Mutations in an antibody Fv designed against PqqD

The target was coenzyme PQQ synthesis protein D (PqqD) from an unclassified Roseburia.

Target sequence: MNTTKNYQLRQAAGEYWLIRMDQQRFVYEKPIMLNEVGAMIWQQYMQGQTEKGIAALLQQTYGIDDQEAYQDVQQFIRQLREQGII

Starting heavy (HC) and light (LC) variable domains, each numbered sequentially: VH: QVQLQQSGPELVKPGASVKMSCKASGYSFTYYTIGWVKQRTGQGLEWIGEIKIRNGNTYYNEKFKDKATLTADKSSNTAYMQLSSLTSEDSAVYFCARQRLVNPYYFHYWGQGTTVTVSS VL: DIELTQSPASLSASVGETVTITCRASGNIDDFLAWYQQKQGKSPQLLVYKASFLEDGVPSRFSGSGSGTQYSLKINSLQPEDFGSYYCQHSSSLPPWTFGGGTKLEIK

Predicted complex (target, then binder):
């Protein structure tokens, strides 16, 4: 699933950034910063993982409780959708 | 339900130090950044700095670099701020706040504030 | 450092009125601006992020707008619970995340 092909994730200066890219040319827009966990959620979501699948991976990787991980993923995806990023 | 419970008010003498706490619950403490904000009576908000809980990295507003020290204890889900060499200018309410995963420079959840009163 | 200038510093209004509070940045912040409400004796609460998006649970009578260096928060049909202080905050690029000086909204 690739519903947000206009953004690429980059790491720079110790932070994570979503940079908008249009076909054929760069569209100037200041990058959107993500937290490290947010960057991981983004990567998994762009690979087609479901929200529950991403939450399971967060639990496996970071030891987060299932309920907390799922809440974090849901909130993250909602915030991206509200901003029109996905 | 995300909660940030801050320690109680402090009455301290000039020249002393104070360490206040911010205990987190209802979310994955280690994976977020905690910011700290100062508010003097009748005045606006000043960002003091922030700490990335996972690795302990801090970033300070230059104005507060020699005043505030931010730390955290992952095992107790608690962030701390120590203020040193207190003066009357340090009398204020101090808030901790959790930042977002998207746009992590915005403060979504706030503690109730810790009042510090510096008097002789 | 980018400075934020809020105006007015204080404002008196009646329930049911519509008010607008402004925030001017000393340089372009590309909509990287938030608005916070602080009721007396309480902690701030995020109302608007990225200049125009309402945080979850914020009533639709609040709206944010603006671009570049000029931003506004509009409150339609004021309610009793809307009185308090309002702060803008910029977030372009890197810290520090500075706040405006605030606007105190009082009941007339």
């Amino acid at each position: 699933m690739n519903t947000t092909k206009n953004y690429q994730l980059r790491q720079a200066a110790g932070e994570y950034w979503l940079i908008r890219m249009d076909q054929q040319r760069f569209v100037y827009e200041k990058p959107i910063m993500l937290n490290e966990v947010g960057a991981m959620i983004w990567q998994q979501y762009m690979q087609g993982q479901t929200e529950k699948g991403i939450a399971a991976l967060l639990q496996q990787t970071y030891g987060i409780d299932d309920q907390e991980a799922y809440q974090d993923v849901q909130q993250f995806i909602r915030q991206l959708r509200e901003q029109g990023i996905i | 339900q995300v909660q940030l419970q801050q320690s109680g008010p402090e009455l301290v003498k000039p020249g002393a130090s104070v360490k206040m706490s911010c205990k987190a619950s209802g979310y994955s403490f280690t994976y977020y950044t905690i910011g700290w904000v100062k508010q003097r009576t009748g005045q606006g908000l000043e960002w003091i700095g922030e700490i990335k809980i996972r690795n302990g990295n801090t970033y300070y507003n230059e104005k507060f670099k020699d005043k505030a020290t931010l730390t955290a204890d992952k095992s107790s889900n608690t962030a701390y701020m120590q203020l040193s060499s207190l003066t009357s200018e340090d009398s204020a309410v101090y808030f901790c706040a959790r930042q977002r995963l998207v746009n992590p420079y915005y403060f979504h959840y706030w503690g109730q504030g810790t009042t510090v009163t510096v008097s002789s | 450092d980018i400075e934020l200038t809020q105006s007015p510093a204080s404002l008196s209004a009646s329930v049911g009125e519509t008010v607008t509070i402004t925030c001017r940045a000393s340089g372009n912040i590309d909509d990287f601006l938030a608005w916070y409400q602080q009721k007396q004796g309480k902690s701030p609460q995020l109302l608007v992020y990225k200049a125009s998006f309402l945080e979850d649970g914020v009533p639709s009578r609040f709206s944010g707008s603006g671009s570049g260096t000029q931003y506004s928060l509009k409150i339609n049909s004021l309610q009793p619970e809307d009185f308090g202080s309002y702060y803008c905050q910029h977030s372009s690029s890197l810290p520090p995340w500075t706040f405006g000086g605030g606007t105190k909204l009082e009941i007339k």

All structures and binding effects described here were computed, and none was measured.

The first candidate combined HC K52Y and HC Y105F. HC Lys52 had formed a salt bridge with the target's Glu15, and HC Tyr105 had rested on Met33 (residues without HC or LC belong to the target). If so mutated, the Fv was predicted to bind less strongly. Its placement was uncertain, but tyrosine could not supply the charge that had paired with Glu15.

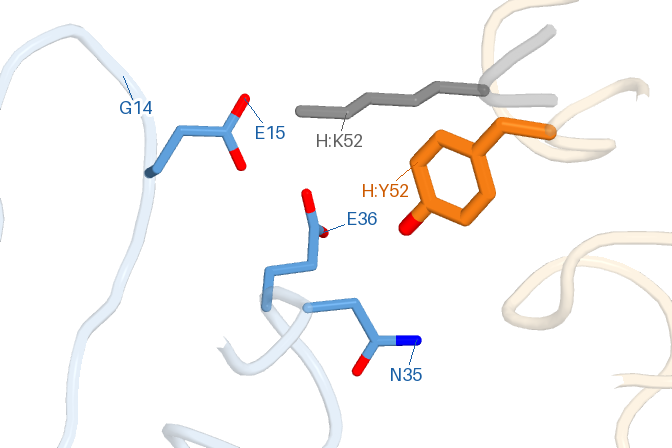
HC K52Y near Glu15, Asn35 and Glu36, with the old side chain gray, the new one orange and target residues blue. Only one of the repeated predictions is pictured each time, with dashes for its possible hydrogen bonds; some don't hold up in repeat predictions, and the text doesn't count them.

HC S28D, HC L101T and LC K50I came next. HC Ser28 had touched Ile64 and hydrogen-bonded to Asp72, HC Leu101 had lain against Asn35 and Phe76, and LC Lys50 had grazed Gln83. This sequence bound much more loosely in the prediction. No reliable pose emerged, though an aspartate beside Asp72 may have been repelled.

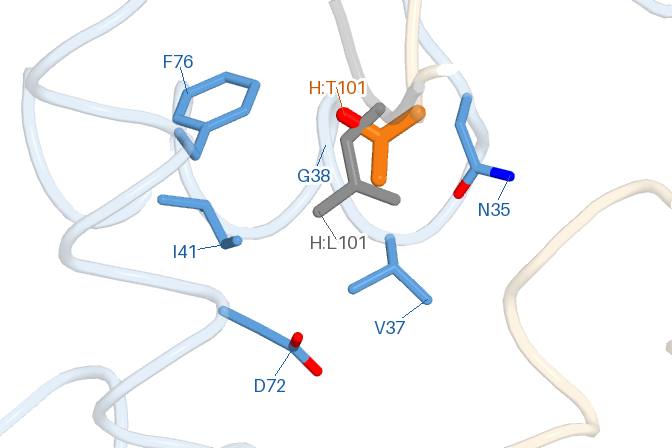
HC L101T overlaid on the baseline pose, near Asn35, Val37 and Phe76.

HC S28Y was paired with LC F53K, replacing the serine at Asp72 and a ring that had covered Glu82 and Gln83. What they produced was much weaker predicted binding. The complex could not be modelled with confidence, leaving the cause open.

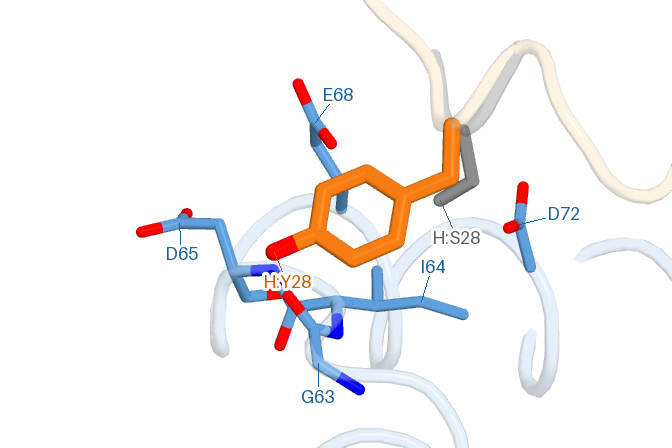
HC S28Y overlaid on the baseline pose, near Ile64, Glu68 and Asp72.

Another candidate carried HC G26L, HC R98K and LC F53D. HC Gly26 and HC Arg98 had only brushed Glu68 and Gln75, respectively, while LC Phe53 had covered Glu82 and Gln83. Checked in silico, it looked like a large downgrade. The pose was unreliable, but placing a carboxylate near Glu82 was a plausible liability.

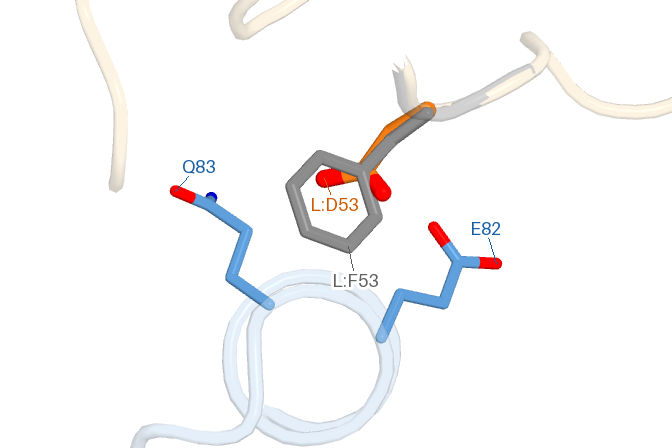
LC F53D overlaid on the baseline pose, near Glu82 and Gln83.

HC S28N, HC R54S and HC L101F altered the serine at Asp72, an arginine salt-bridged to Glu36 and the leucine against Asn35 and Phe76. With these mutations, the Fv was expected to bind less strongly. No dependable structure was available to explain why.

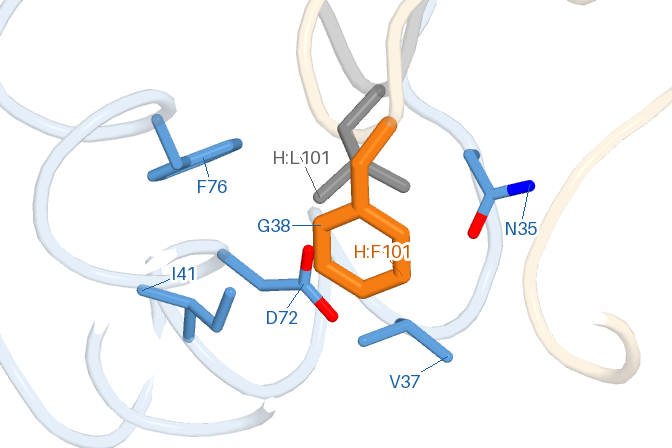
HC L101F overlaid on the baseline pose, near Asn35, Val37 and Phe76.

HC S28Y was then combined with LC F53R and LC D56T. Besides the contacts of HC Ser28 with Asp72 and LC Phe53 with Glu82 and Gln83, this affected LC Asp56, which had paired with Arg78 close to the like-charged Glu82. The sequence was predicted to bind more loosely. Its pose was again too uncertain to interpret, and the starting design remained the baseline.

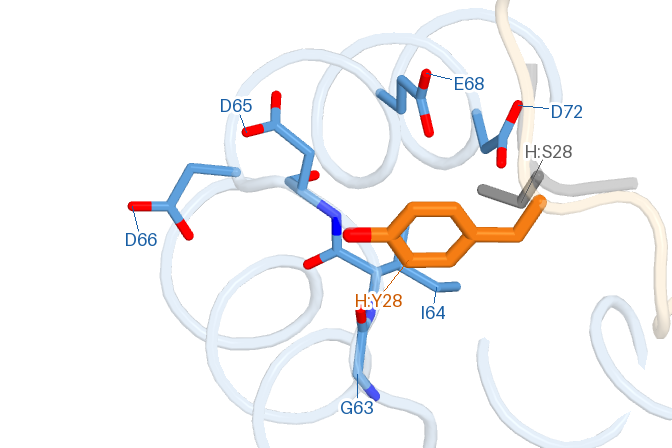
HC S28Y overlaid on the baseline pose, near Ile64, Asp66 and Asp72.

HC N103E was tested with LC F32Y. HC Asn103, in CDR-H3, had hydrogen-bonded backbone to backbone with Met33 and also bonded to Gln83, while LC Phe32 had leaned on Lys30. The pair produced tighter predicted binding and became the baseline. HC Glu103 kept both bonds and added contact with Ile32, and LC Tyr32 gained a hydrogen bond to the Pro31 backbone. LC Lys50 also bonded to Gln83. The longer side chain and the added hydroxyl may each have helped by extending an existing contact.

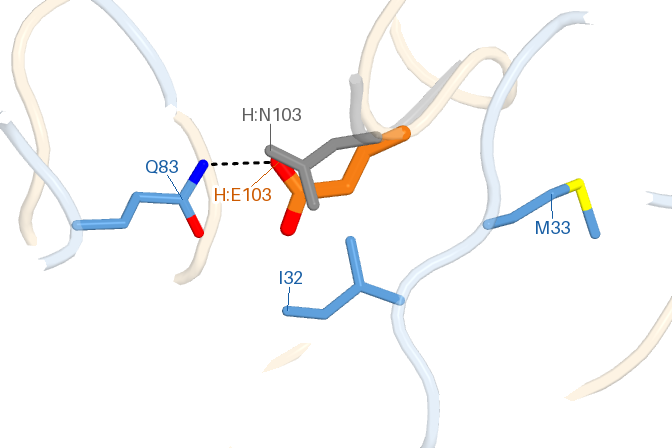
HC N103E with Ile32, Met33 and Gln83.

The next candidate contained HC Y32F, HC R54K and LC S91T. HC Tyr32 had hydrogen-bonded to Asp72, HC Arg54 had paired with Glu36, and LC Ser91 had made no lasting contact. On computation, it looked like a downgrade. The Fv bound in a different pose, with HC Phe32 against Ile64 and neither other new residue engaged. Removing the hydroxyl that had held Asp72 may have contributed.

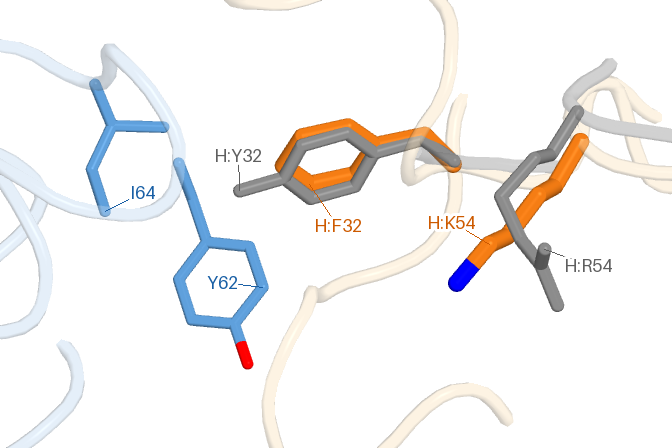
HC Y32F and HC R54K near Tyr62 and Ile64, with the baseline overlaid on the new pose.

HC R54L, HC V102I and LC D56S changed the arginine paired with Glu36, a valine against Leu34, Phe76 and Leu80, and the aspartate near Arg78 and Glu82. If mutated this way, the Fv was predicted to bind far more strongly, and it became the baseline. HC Leu54 lay against Glu36 and Tyr62, HC Ile102 met Ile32, Leu34, Phe76 and Gln79, and LC Ser56 had no persistent partner. HC Ser28 gained hydrogen bonds to Asp66, Ala69 and Asp72. Better nonpolar packing and relief of repulsion from Glu82 may have outweighed the lost salt bridges, although no mutation could be credited alone.

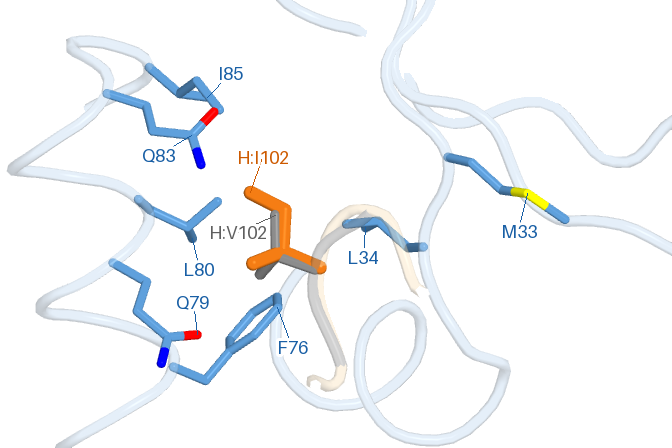
HC V102I with Leu34, Phe76, Gln79 and Leu80.

HC Y27F, HC L54Y and HC R100M followed. HC Tyr27 had skimmed Asp66, Glu68 and Asp72, HC Leu54 had contacted Glu36 and Tyr62, and HC Arg100 had lain along Gln79. This sequence bound much more loosely in the model. The pose shifted, HC Tyr54 kept only Glu36, and the other new residues made slight contact. HC Ser28 lost its recently gained bonds, suggesting that CDR-H1 had been unseated.

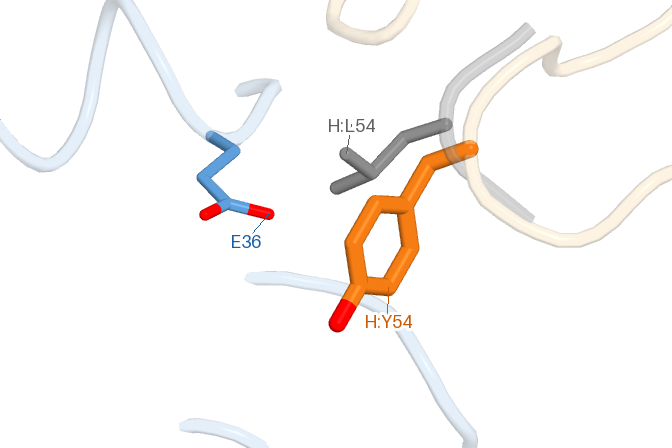
HC L54Y near Glu36, with the baseline overlaid on the new pose.

HC Y27W and HC T30A replaced the tyrosine skimming those acidic residues and a threonine against Ile64. They produced much weaker predicted binding. HC Trp27 bonded to Glu68 through its backbone, but HC Ala30 made no stable contact and HC Ser28 again lost hydrogen bonds. The bulkier ring or the shortened side chain may have repositioned the loop.

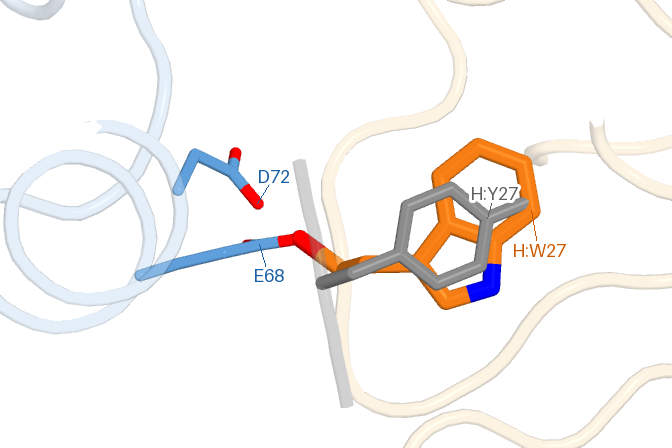
HC Y27W with Glu68 and Asp72.

HC S28T, HC Y32H and HC I102V were introduced together. HC Ser28 had bonded to Asp66, Ala69 and Asp72, HC Tyr32 had held Asp72, and HC Ile102 had met Ile32, Leu34, Phe76 and Gln79. Assessed in silico, the candidate looked like a large downgrade. HC Thr28 and HC His32 still bonded to Asp72, but the bonds to Asp66 and Ala69 disappeared, and HC Val102 touched Leu80 instead of Ile32. Several small losses of fit may have added up.

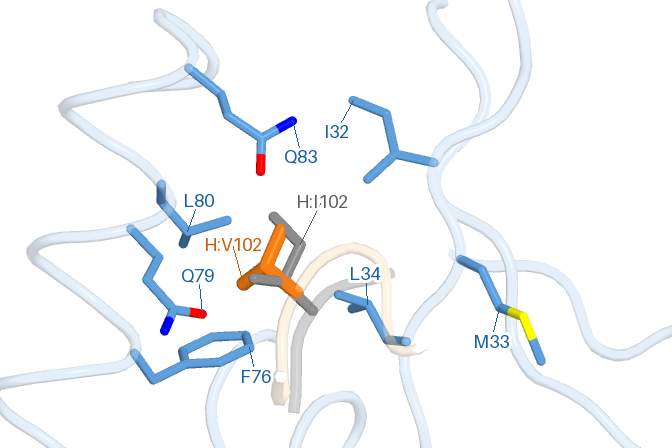
HC I102V with Ile32, Leu34, Phe76 and Leu80.

HC S28V, HC R100Q and HC Y105L replaced the same serine, the arginine along Gln79 and the tyrosine on Met33. With these mutations, the Fv was expected to bind about as strongly, and the baseline was retained. HC Val28 nestled against Asp66, Glu68, Ala69 and Asp72, keeping the backbone bond to Asp72. HC Gln100 hydrogen-bonded to Gln79, and HC Leu105 still covered Met33. Each site stayed engaged, so new contacts may have offset the lost ones.

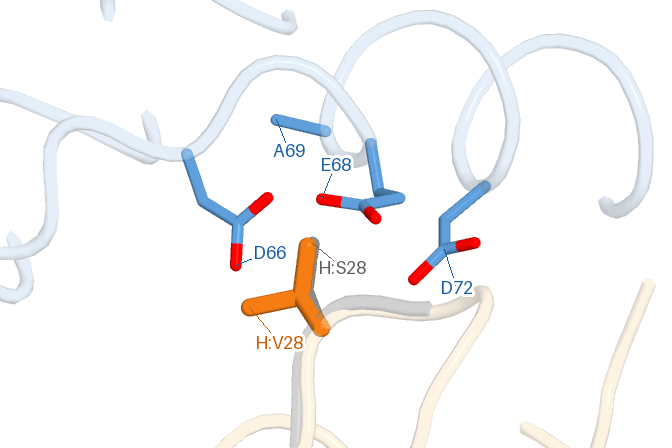
HC S28V with Asp66, Glu68, Ala69 and Asp72.

HC F29Y was paired with HC E103D. HC Phe29 had grazed Asp66, while HC Glu103 had contacted Ile32 and the Met33 backbone. The sequence was predicted to bind much more loosely. In a shifted pose, HC Tyr29 had no regular partner, HC Asp103 only brushed Gln79, and HC Ser28 lost hydrogen bonds. Aspartate kept the charge but may have lacked the length to lie along Ile32.

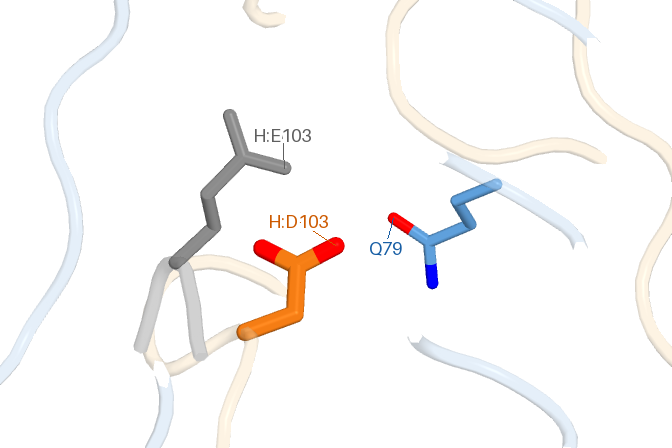
HC E103D near Gln79, with the baseline overlaid on the new pose.

HC S28T, HC L54K and HC N57A changed the hydrogen-bonding serine, the leucine against Glu36 and Tyr62, and an asparagine with no lasting contact. What resulted was much weaker computed binding. The Fv adopted a different pose, with HC Thr28 just reaching Tyr62 and Gly63 and neither other new residue engaged. As before, lysine at HC 54 did not pair with Glu36, suggesting that positive charge alone was insufficient there.

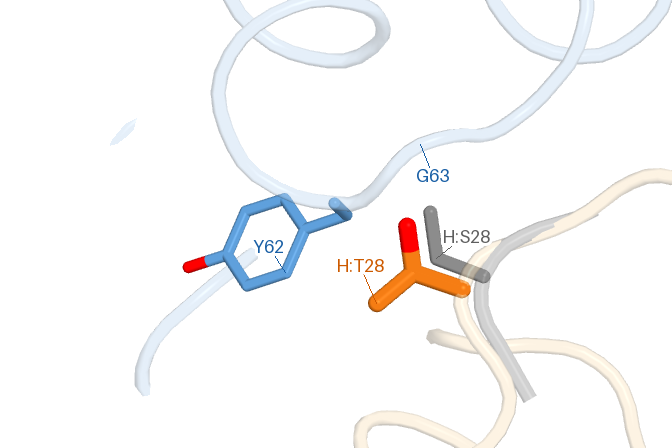
HC S28T near Tyr62 and Gly63, with the baseline overlaid on the new pose.

HC G26R, HC S28Y and HC I102F enlarged a glycine grazing Glu68 and Gln71, the serine at Asp72 and the isoleucine against Leu34 and Phe76. Checked in silico, this looked like a large downgrade. HC Arg26 formed a salt bridge with Glu68, and HC Phe102 additionally reached Leu80, Gln83 and Ile85. However, HC Tyr28 moved to Val37, Tyr62 and Ile64, while HC Thr30 and HC Tyr31 lost contacts. Disruption of CDR-H1 may have outweighed the gains.

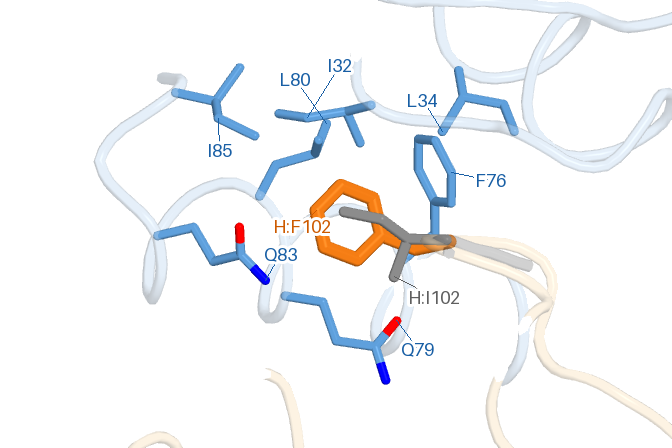
HC I102F with Leu34, Phe76, Leu80 and Ile85.

HC S28Y was also combined with HC L101Y and LC D31Y. HC Ser28 had bonded to Asp66, Ala69 and Asp72, HC Leu101 had fitted against Asn35, Val37, Gly38 and Phe76, and LC Asp31 had brushed Lys30. If so mutated, the Fv was predicted to bind far less strongly. The pose shifted, and HC Tyr101 reached Ile64 and Asp72 but left Phe76. HC Tyr28 only grazed Gly63, LC Tyr31 was unengaged, and HC Tyr31 lost its bond to Asn35. The larger HC rings probably displaced CDR-H1.

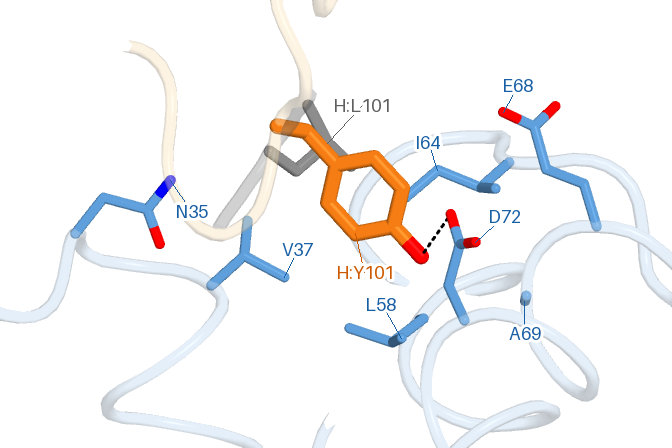
HC L101Y near Asn35, Val37, Ile64 and Asp72, with the baseline overlaid on the new pose.

HC Y32F and HC I102V altered the tyrosine bonded to Asp72 and the isoleucine against Ile32, Leu34, Phe76 and Gln79. This sequence bound much more loosely in the prediction. The pose shifted, HC Phe32 scarcely reached Asp72, and HC Val102 again exchanged Ile32 for Leu80. Both the missing hydroxyl and the smaller aliphatic side chain could have contributed.

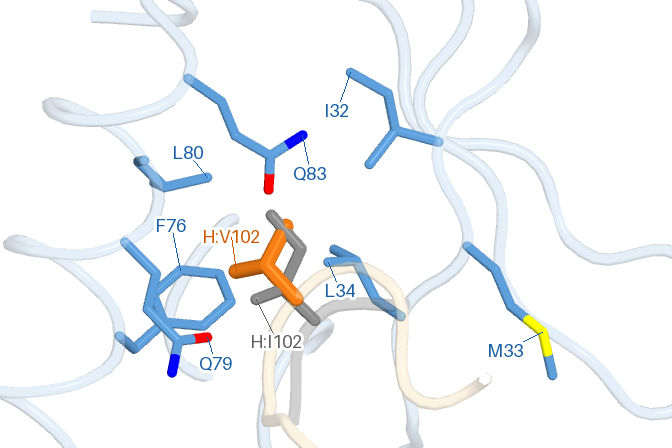
HC I102V with Ile32, Leu34, Phe76 and Leu80.

The best design overall carried HC R54L, HC V102I, HC N103E, LC F32Y and LC D56S. It was predicted to bind far more strongly than the starting Fv, with a confidently modelled interface.

Final sequence: VH: QVQLQQSGPELVKPGASVKMSCKASGYSFTYYTIGWVKQRTGQGLEWIGEIKILNGNTYYNEKFKDKATLTADKSSNTAYMQLSSLTSEDSAVYFCARQRLIEPYYFHYWGQGTTVTVSS VL: DIELTQSPASLSASVGETVTITCRASGNIDDYLAWYQQKQGKSPQLLVYKASFLESGVPSRFSGSGSGTQYSLKINSLQPEDFGSYYCQHSSSLPPWTFGGGTKLEIK

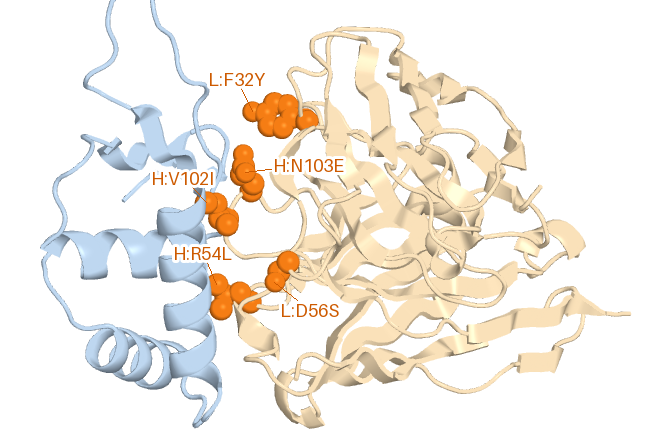
The final complex, with the target pale blue, the Fv pale orange and side chains differing from the start as orange spheres.

The predictions favored an interface carried by CDR-H3 and CDR-H1, although side-chain preferences remained inferences because mutations were always combined. In CDR-H3, HC Leu101 and HC Glu103 bonded to the backbones of Asn35 and Met33, with medium-sized aliphatic side chains at HC 101 and 102 against Val37, Leu34 and Phe76. Glutamate at HC 103 had the length to reach Ile32. In CDR-H1, the models favored a small residue at HC 28, HC Thr30 against Ile64, HC Tyr31 against Val37, Leu58, Tyr62 and Ala69, and a tyrosine hydroxyl at HC 32 for Asp72. Around this core, they favored HC Lys52 at Glu15, HC Leu54 at Glu36 and Tyr62, LC Lys50 and LC Phe53 at Gln83, and a neutral LC 56. HC 100 and 105 appeared more tolerant.

Candidates with an aromatic residue at HC 28, 101 or 102, a charged residue at LC 53, or no tyrosine at HC 32 were all predicted to bind more weakly. The predictions thus favored snug packing that preserved the backbone hydrogen bonds and the seating of CDR-H1 over additional bulk or salt bridges.